# Side-chain changes in a nanobody against an Erysipelotrichaceae DUF2187 protein

The surface covered by this nanobody (VHH) was a patch of strands and adjoining loops on a DUF2187 domain-containing protein from Erysipelotrichaceae, with aliphatic side chains lying among polar and charged ones. All structures and effects described here came from computation, and none was measured at the bench.

Target sequence: MLMNRFNLGDIVYFIANGYHIREATVIRTGSGFCTIKFNDNETPAGTRVRVSKLFHTKQEAEVVVEKAHNTLLY

Starting nanobody: QLQLVESGGGLVQAGGSLRLSCTASGSSYAMGWFRQGPGKEREFVASIIVGNGYTNYVDSVKGRFTISRDNAKNTLYLQMNSLKSEDTAVYYCAASVGRGGSRYDHWGKGTRVTVSS

This is the structural model for those sequences.
């Protein structure tokens, strides 16, 4: 059983389209996945994502985006 | 030092309604309600992002509970309708004052809600 490192209600960050960092709230957890709802959208539907796609801080997500950008320059 | 004070808990019949309040002594980035039932871990109930008013709910309360905030009174509310016995818990107001991914770092003492069958 994979340990889920995110809790319900956590404010998390998700990288959309390889560069867009969006803030969300975890509304469901389970087995290596979370369902998140973006904090800029009032729709009731959540988005089911792998825990590996989530970051606890915006800064952590920014590092990943910047690293990916630098790799593409070569 | 942000202080959070909950009120409005009590004994209510199943199917009934109750409104919780939380008065905050200052501003925050996000506020939320959490609850801890007998013998259970604390769980998320609902949250609101203060700046844009967007709300989030755990699935089990969606459609029954409504989180809202009165900016002028700096007061967070939880309207609880169609209450069930499984909603019995101590309800905690929480706030995140930091930006950029701060966890809920300020907590009230809680208010007790008991739903009788």
């Amino acid at each position: 059983m994979l340990m889920n490192r995110f809790n319900l209600g956590d404010i998390v960050y998700f990288i959309a389209n390889g560069y867009h960092i969006r803030e969300a709230t975890v509304i469901r957890t389970g087995s290596g996945f979370c369902t998140i709802k973006f904090n800029d959208n009032e729709t009731p539907a959540g988005t089911r994502v792998r825990v590996s796609k989530l970051f606890h801080t915006k800064q952590e997500a920014e590092v990943v985006v910047e690293k990916a950008h630098n790799t593409l320059l070569y | 030092q942000l202080q959070l004070v909950e009120s409005g808990g009590g004994l209510v019949q199943a199917g009934g309604s109750l409104r919780l309040s939380c008065t905050a002594s200052g501003s925050s980035y996000a506020m939320g309600w959490f609850r801890q039932g007998p013998g259970k871990e604390r769980e998320f109930v609902a949250s609101i992002i203060v700046g844009n008013g967007y709300t989030n709910y755990v699935d089990s309360v969606k459609g029954r509970f409504t989180i809202s905030r009165d900016n002028a009174k700096n007061t967070l509310y939880l309207q609880m309708n169609s209450l069930k016995s499984e909603d019995t818990a101590v309800y905690y107001c929480a706030a995140s004052v930091g930006r950029g991914g701060s966890r809920y770092d300020h907590w009230g003492k809680g208010t007790r809600v008991t739903v009788s069958s």

Numbering runs sequentially along each chain, without an antibody scheme. Each step was compared with the parent, meaning the best design up to that point.

## Step 1: N56E

Binder N56 hydrogen-bonded to target T25 and N39 and lay against T25, I27 and K37. With glutamate there, predicted affinity fell sharply, and the parent was kept. The variant had no reliable pose, but a longer, charged side chain probably fitted this close-packed site poorly.

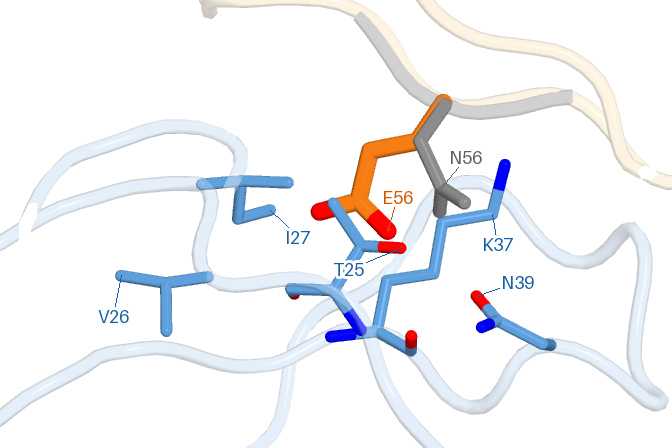
N56E overlaid on the parent's pose, with the old side chain gray, the new one orange and target T25, V26, I27, K37 and N39 blue. The close-ups each come from a single predicted structure, whose polar contacts are dashed; the text goes by what most predictions agree on, which may be fewer bonds.

## Step 2: T55E

Binder T55 made a hydrogen bond through its backbone to target K37. The glutamate variant came out behind in the prediction and was dropped. Its placement was uncertain, and a backbone contact alone did not explain why the side chain mattered.

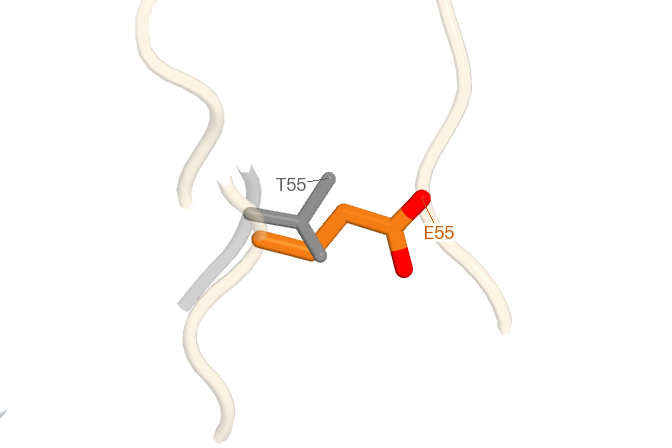
T55E, with no target residue near enough to be drawn.

## Step 3: I49Q and Y54S

Binder I49 rested on target N39, while Y54 covered the loop from N39 to E42 and hydrogen-bonded to the D40 backbone. Together, the changes were predicted to be strongly deleterious, and neither was kept. No dependable pose emerged. Losing nonpolar surface against the loop was a plausible cause, though the two effects could not be separated.

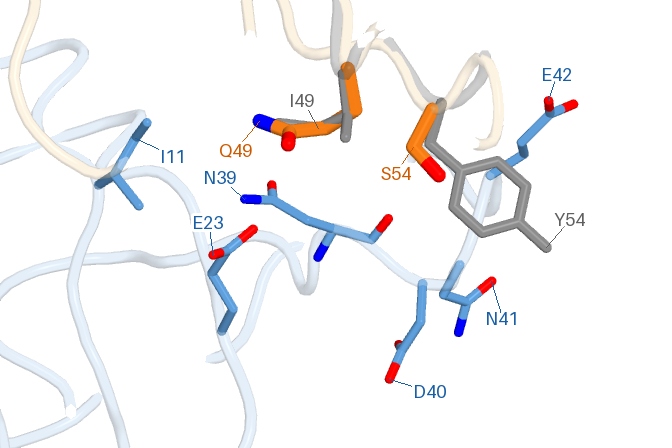
I49Q and Y54S overlaid on the parent's pose, with target I11, E23 and N39 to E42.

## Step 4: G100W

Binder G100 shared a backbone-to-backbone hydrogen bond with target K58. Tryptophan made the modelled interaction weaker, so glycine stayed. The variant could not be placed with confidence. Glycine allows backbone angles that other residues disfavor, and this loop may have needed that freedom.

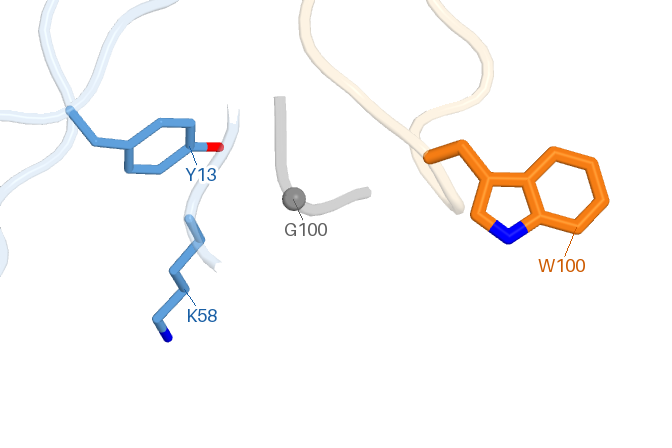
G100W overlaid on the parent's pose, near target Y13 and K58.

## Step 5: Y104R

Binder Y104 only grazed target G9. The arginine variant came out far behind in the prediction and was discarded. It gave no trustworthy pose, and so slight a contact did not explain the loss. The ring may have helped support the binder's own loop.

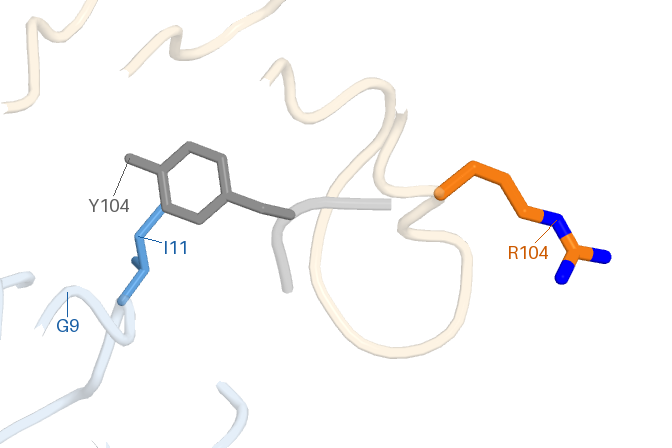
Y104R overlaid on the parent's pose, near target G9 and I11.

## Step 6: G100Y

Tyrosine replaced binder G100, the backbone partner of target K58. The change was predicted to be harmful and was not kept. As with tryptophan, the pose was unresolved, suggesting either too little room for a ring or a need for glycine's flexibility.

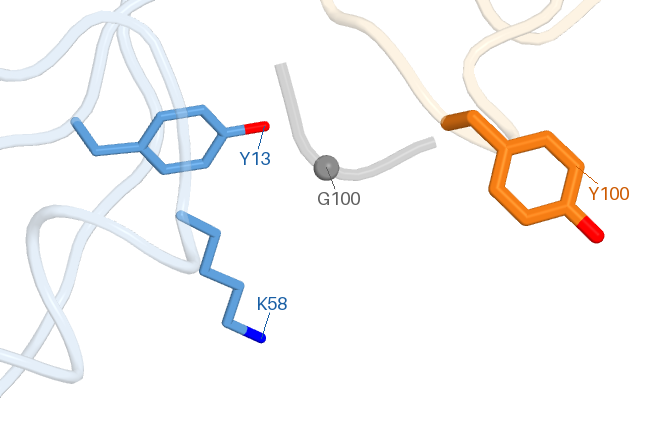
G100Y overlaid on the parent's pose, near target Y13 and K58.

## Step 7: S96K

Binder S96 made only marginal contact with target I11. With lysine, predicted affinity rose, and this variant became the parent.

K96 packed against I11, probably because lysine's hydrocarbon stem reached farther than serine could. Binder S102 also gained packing and a backbone-to-backbone hydrogen bond with target H56, so part of the benefit may have been indirect. These gains apparently outweighed a new approach of like charges between binder K62 and target R28.

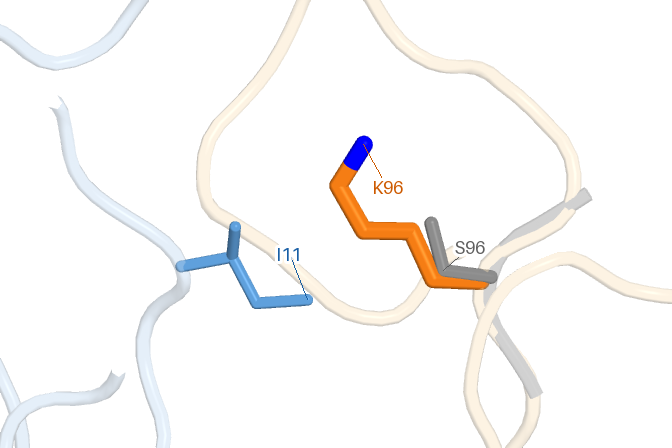
S96K beside target I11.

## Step 8: K96Y

Binder K96, lying against target I11, was changed to tyrosine. The modelled interaction got weaker, and lysine was retained. The binder took a different pose, with Y96 against target P44. A rigid ring may have been unable to meet I11 as the flexible lysine did.

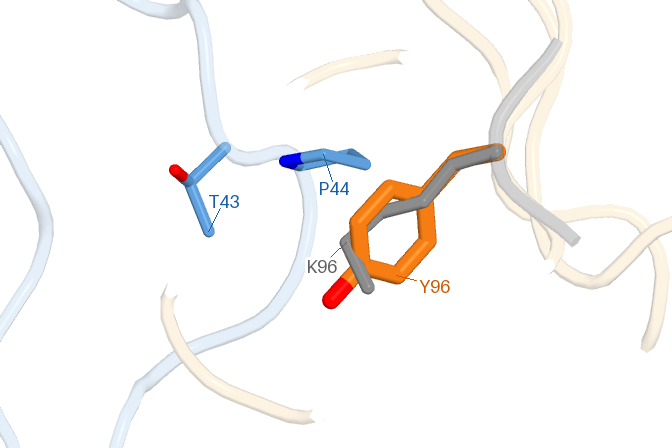
K96Y with the parent overlaid on the new pose, near target T43 and P44.

## Step 9: N52S

Binder N52 hydrogen-bonded to the backbone of target N39. Serine was predicted to be deleterious, leaving the parent unchanged. S52 merely brushed N39 and was probably too short to make the bond.

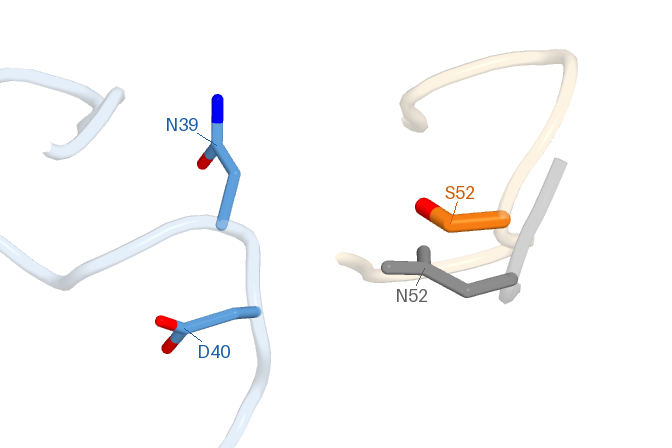
N52S beside target N39 and D40.

## Step 10: N56D

In this parent, binder N56 hydrogen-bonded to target T25 and packed against T25 and I27. Aspartate made the modelled interaction much weaker and was rejected. No reliable pose was found. Aspartate is about the size of asparagine, so this result, alongside N56E, pointed to negative charge more than length. A carboxylate is costly to remove from water without suitable partners.

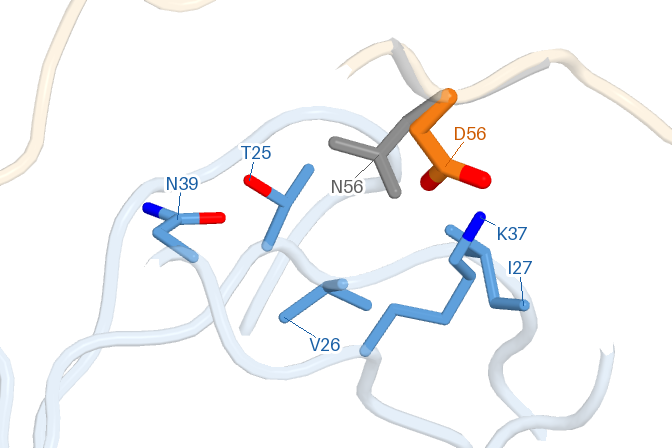
N56D overlaid on the parent's pose, with target T25, V26, I27, K37 and N39.

## Step 11: N52Y

Tyrosine took the place of binder N52, which bonded to the target N39 backbone. Predicted affinity fell, and asparagine stayed. Y52 made only a glancing contact with N39, so the ring seemed to offer little in exchange for the hydrogen bond.

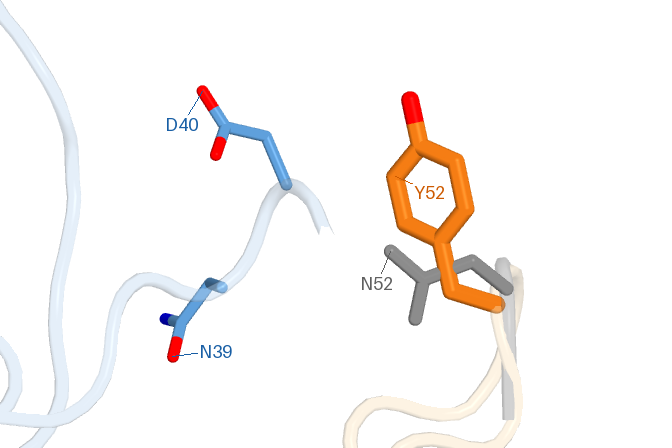
N52Y beside target N39 and D40.

## Step 12: N52R

Binder N52, with its bond to the target N39 backbone, was changed to arginine. This variant came out behind in the prediction and was set aside. R52 found no consistent partner, and binder N56 lost its packing on target I27. Binder K62 was also no longer close to target R28, which apparently did not compensate. All three replacements lost the N39 bond, suggesting that asparagine's reach and geometry mattered.

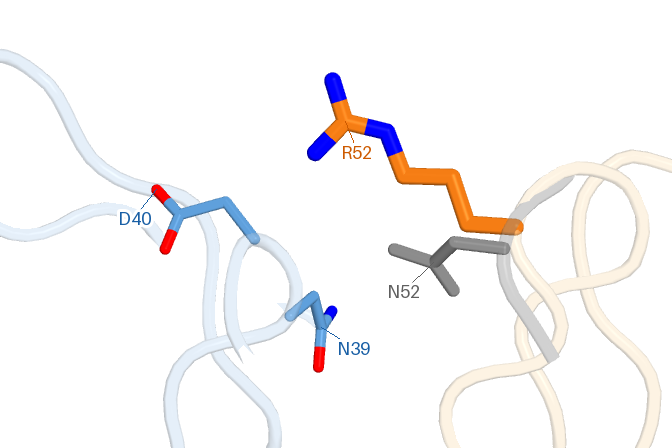
N52R beside target N39 and D40.

## Step 13: S102L

Binder S102 packed against target D10 and H56, made backbone-to-backbone hydrogen bonds with I11 and H56, and formed further hydrogen bonds to H56. Leucine was predicted to be harmful and was not carried forward. L102 had no lasting target contact, and binder K62 no longer sat near target R28. Serine's small size and hydroxyl probably let the loop lie close enough for the backbones to pair.

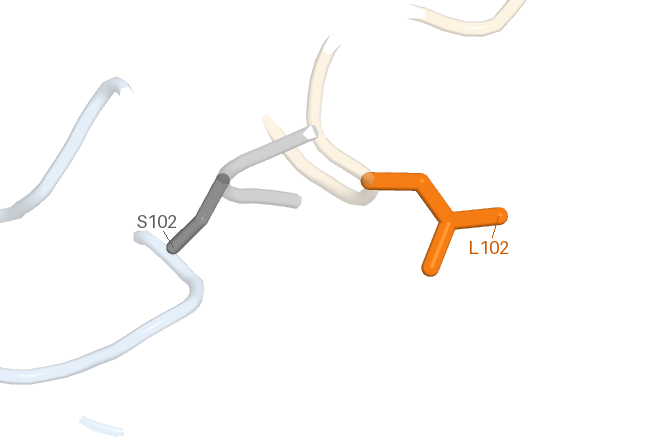
S102L with the parent overlaid on the new pose and no target residue near enough to be drawn.

## Step 14: Y54K and S102W

Binder Y54 lay along target N39 to E42, while binder S102 engaged target D10, I11 and H56. With both changed, predicted affinity fell steeply, and the parent stood. The variant had no dependable pose. Two separate contact patches were probably disturbed, but neither change could be blamed alone.

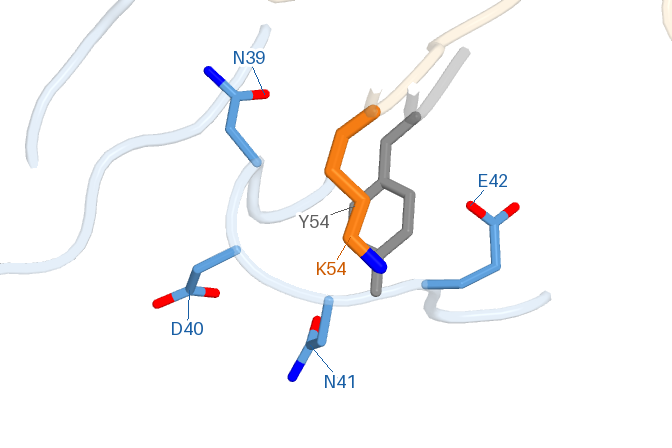
Y54K beside target N39, D40, N41 and E42.

## Step 15: G101T

Binder G101 lightly touched target I11, H56 and T57. Threonine was predicted to be beneficial and joined K96 in the new parent.

T101 itself only skimmed H56 and T57. Elsewhere, binder R103 gained packing on target N7, and the like-charge approach of binder K62 to target R28 disappeared. The benefit may therefore have been indirect, with the branched threonine restricting the loop to a useful shape.

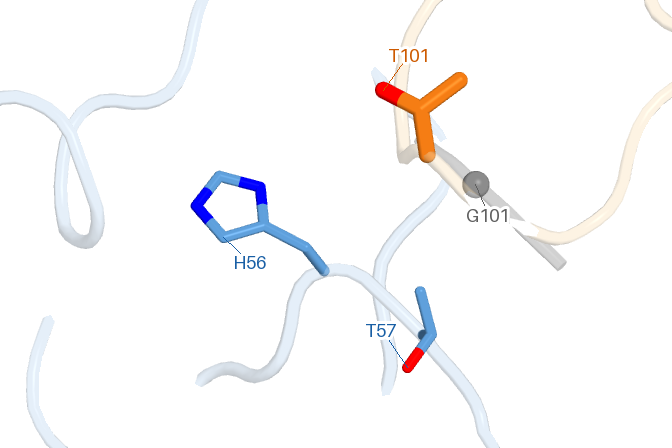
G101T beside target H56 and T57.

## Step 16: Y29H and N56S

Binder Y29 packed against target I11 and E23 and hydrogen-bonded to E23. Binder N56 lay against target T25 and I27 and hydrogen-bonded to T25. With histidine and serine in their places, the modelled interaction got stronger, and both were kept.

H29 preserved the bond and packing with E23 but lost I11, while S56 retained only packing on T25. These contacts did not explain the gain, and neither change was tested alone. Serine's lack of charge was at least consistent with the earlier results at position 56.

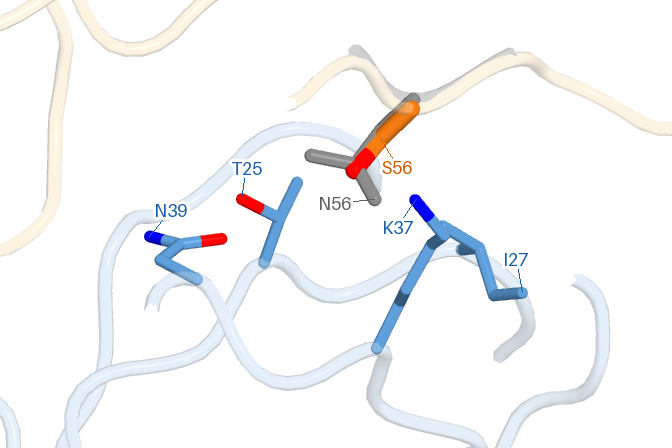
N56S beside target T25, I27, K37 and N39.

## The top-ranked design

The best variant of the series carried Y29H, N56S, S96K and G101T, and it came out far ahead of the start in the prediction. Its interface was modelled with confidence.

Final nanobody: QLQLVESGGGLVQAGGSLRLSCTASGSSHAMGWFRQGPGKEREFVASIIVGNGYTSYVDSVKGRFTISRDNAKNTLYLQMNSLKSEDTAVYYCAAKVGRGTSRYDHWGKGTRVTVSS

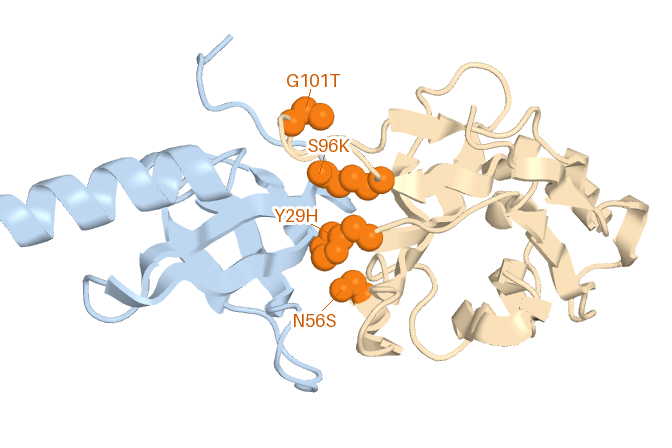
The final complex, with the target pale blue, the binder pale orange and side chains that differ from the start as orange spheres.

## What this target wanted from a binder

Along the target's N39 to E42 loop, the predictions favored the small amide of binder N52 for bonding to the backbone, with I49 and aromatic Y54 supplying packing, although those two were changed only in combinations. Around target D10, I11 and H56, they favored a long, flexible lysine at binder position 96, a small serine at 102 and a tyrosine at 104. In the same loop, glycine was preferred at 100 and threonine at 101.

Near target T25, a compact, neutral side chain suited binder position 56, while position 29 offered a hydrogen-bonding ring to target E23. The final model also placed binder F44 on target L8 and G9, with salt bridges from binder D59 to target R28 and binder R103 to target D10, but those positions were never varied.

The predictions argued against acidic residues at binder positions 55 and 56, aromatic rings at 96 and 100, bulk at 102, arginine at 104, and replacements at 52 that gave up the bond to the target backbone.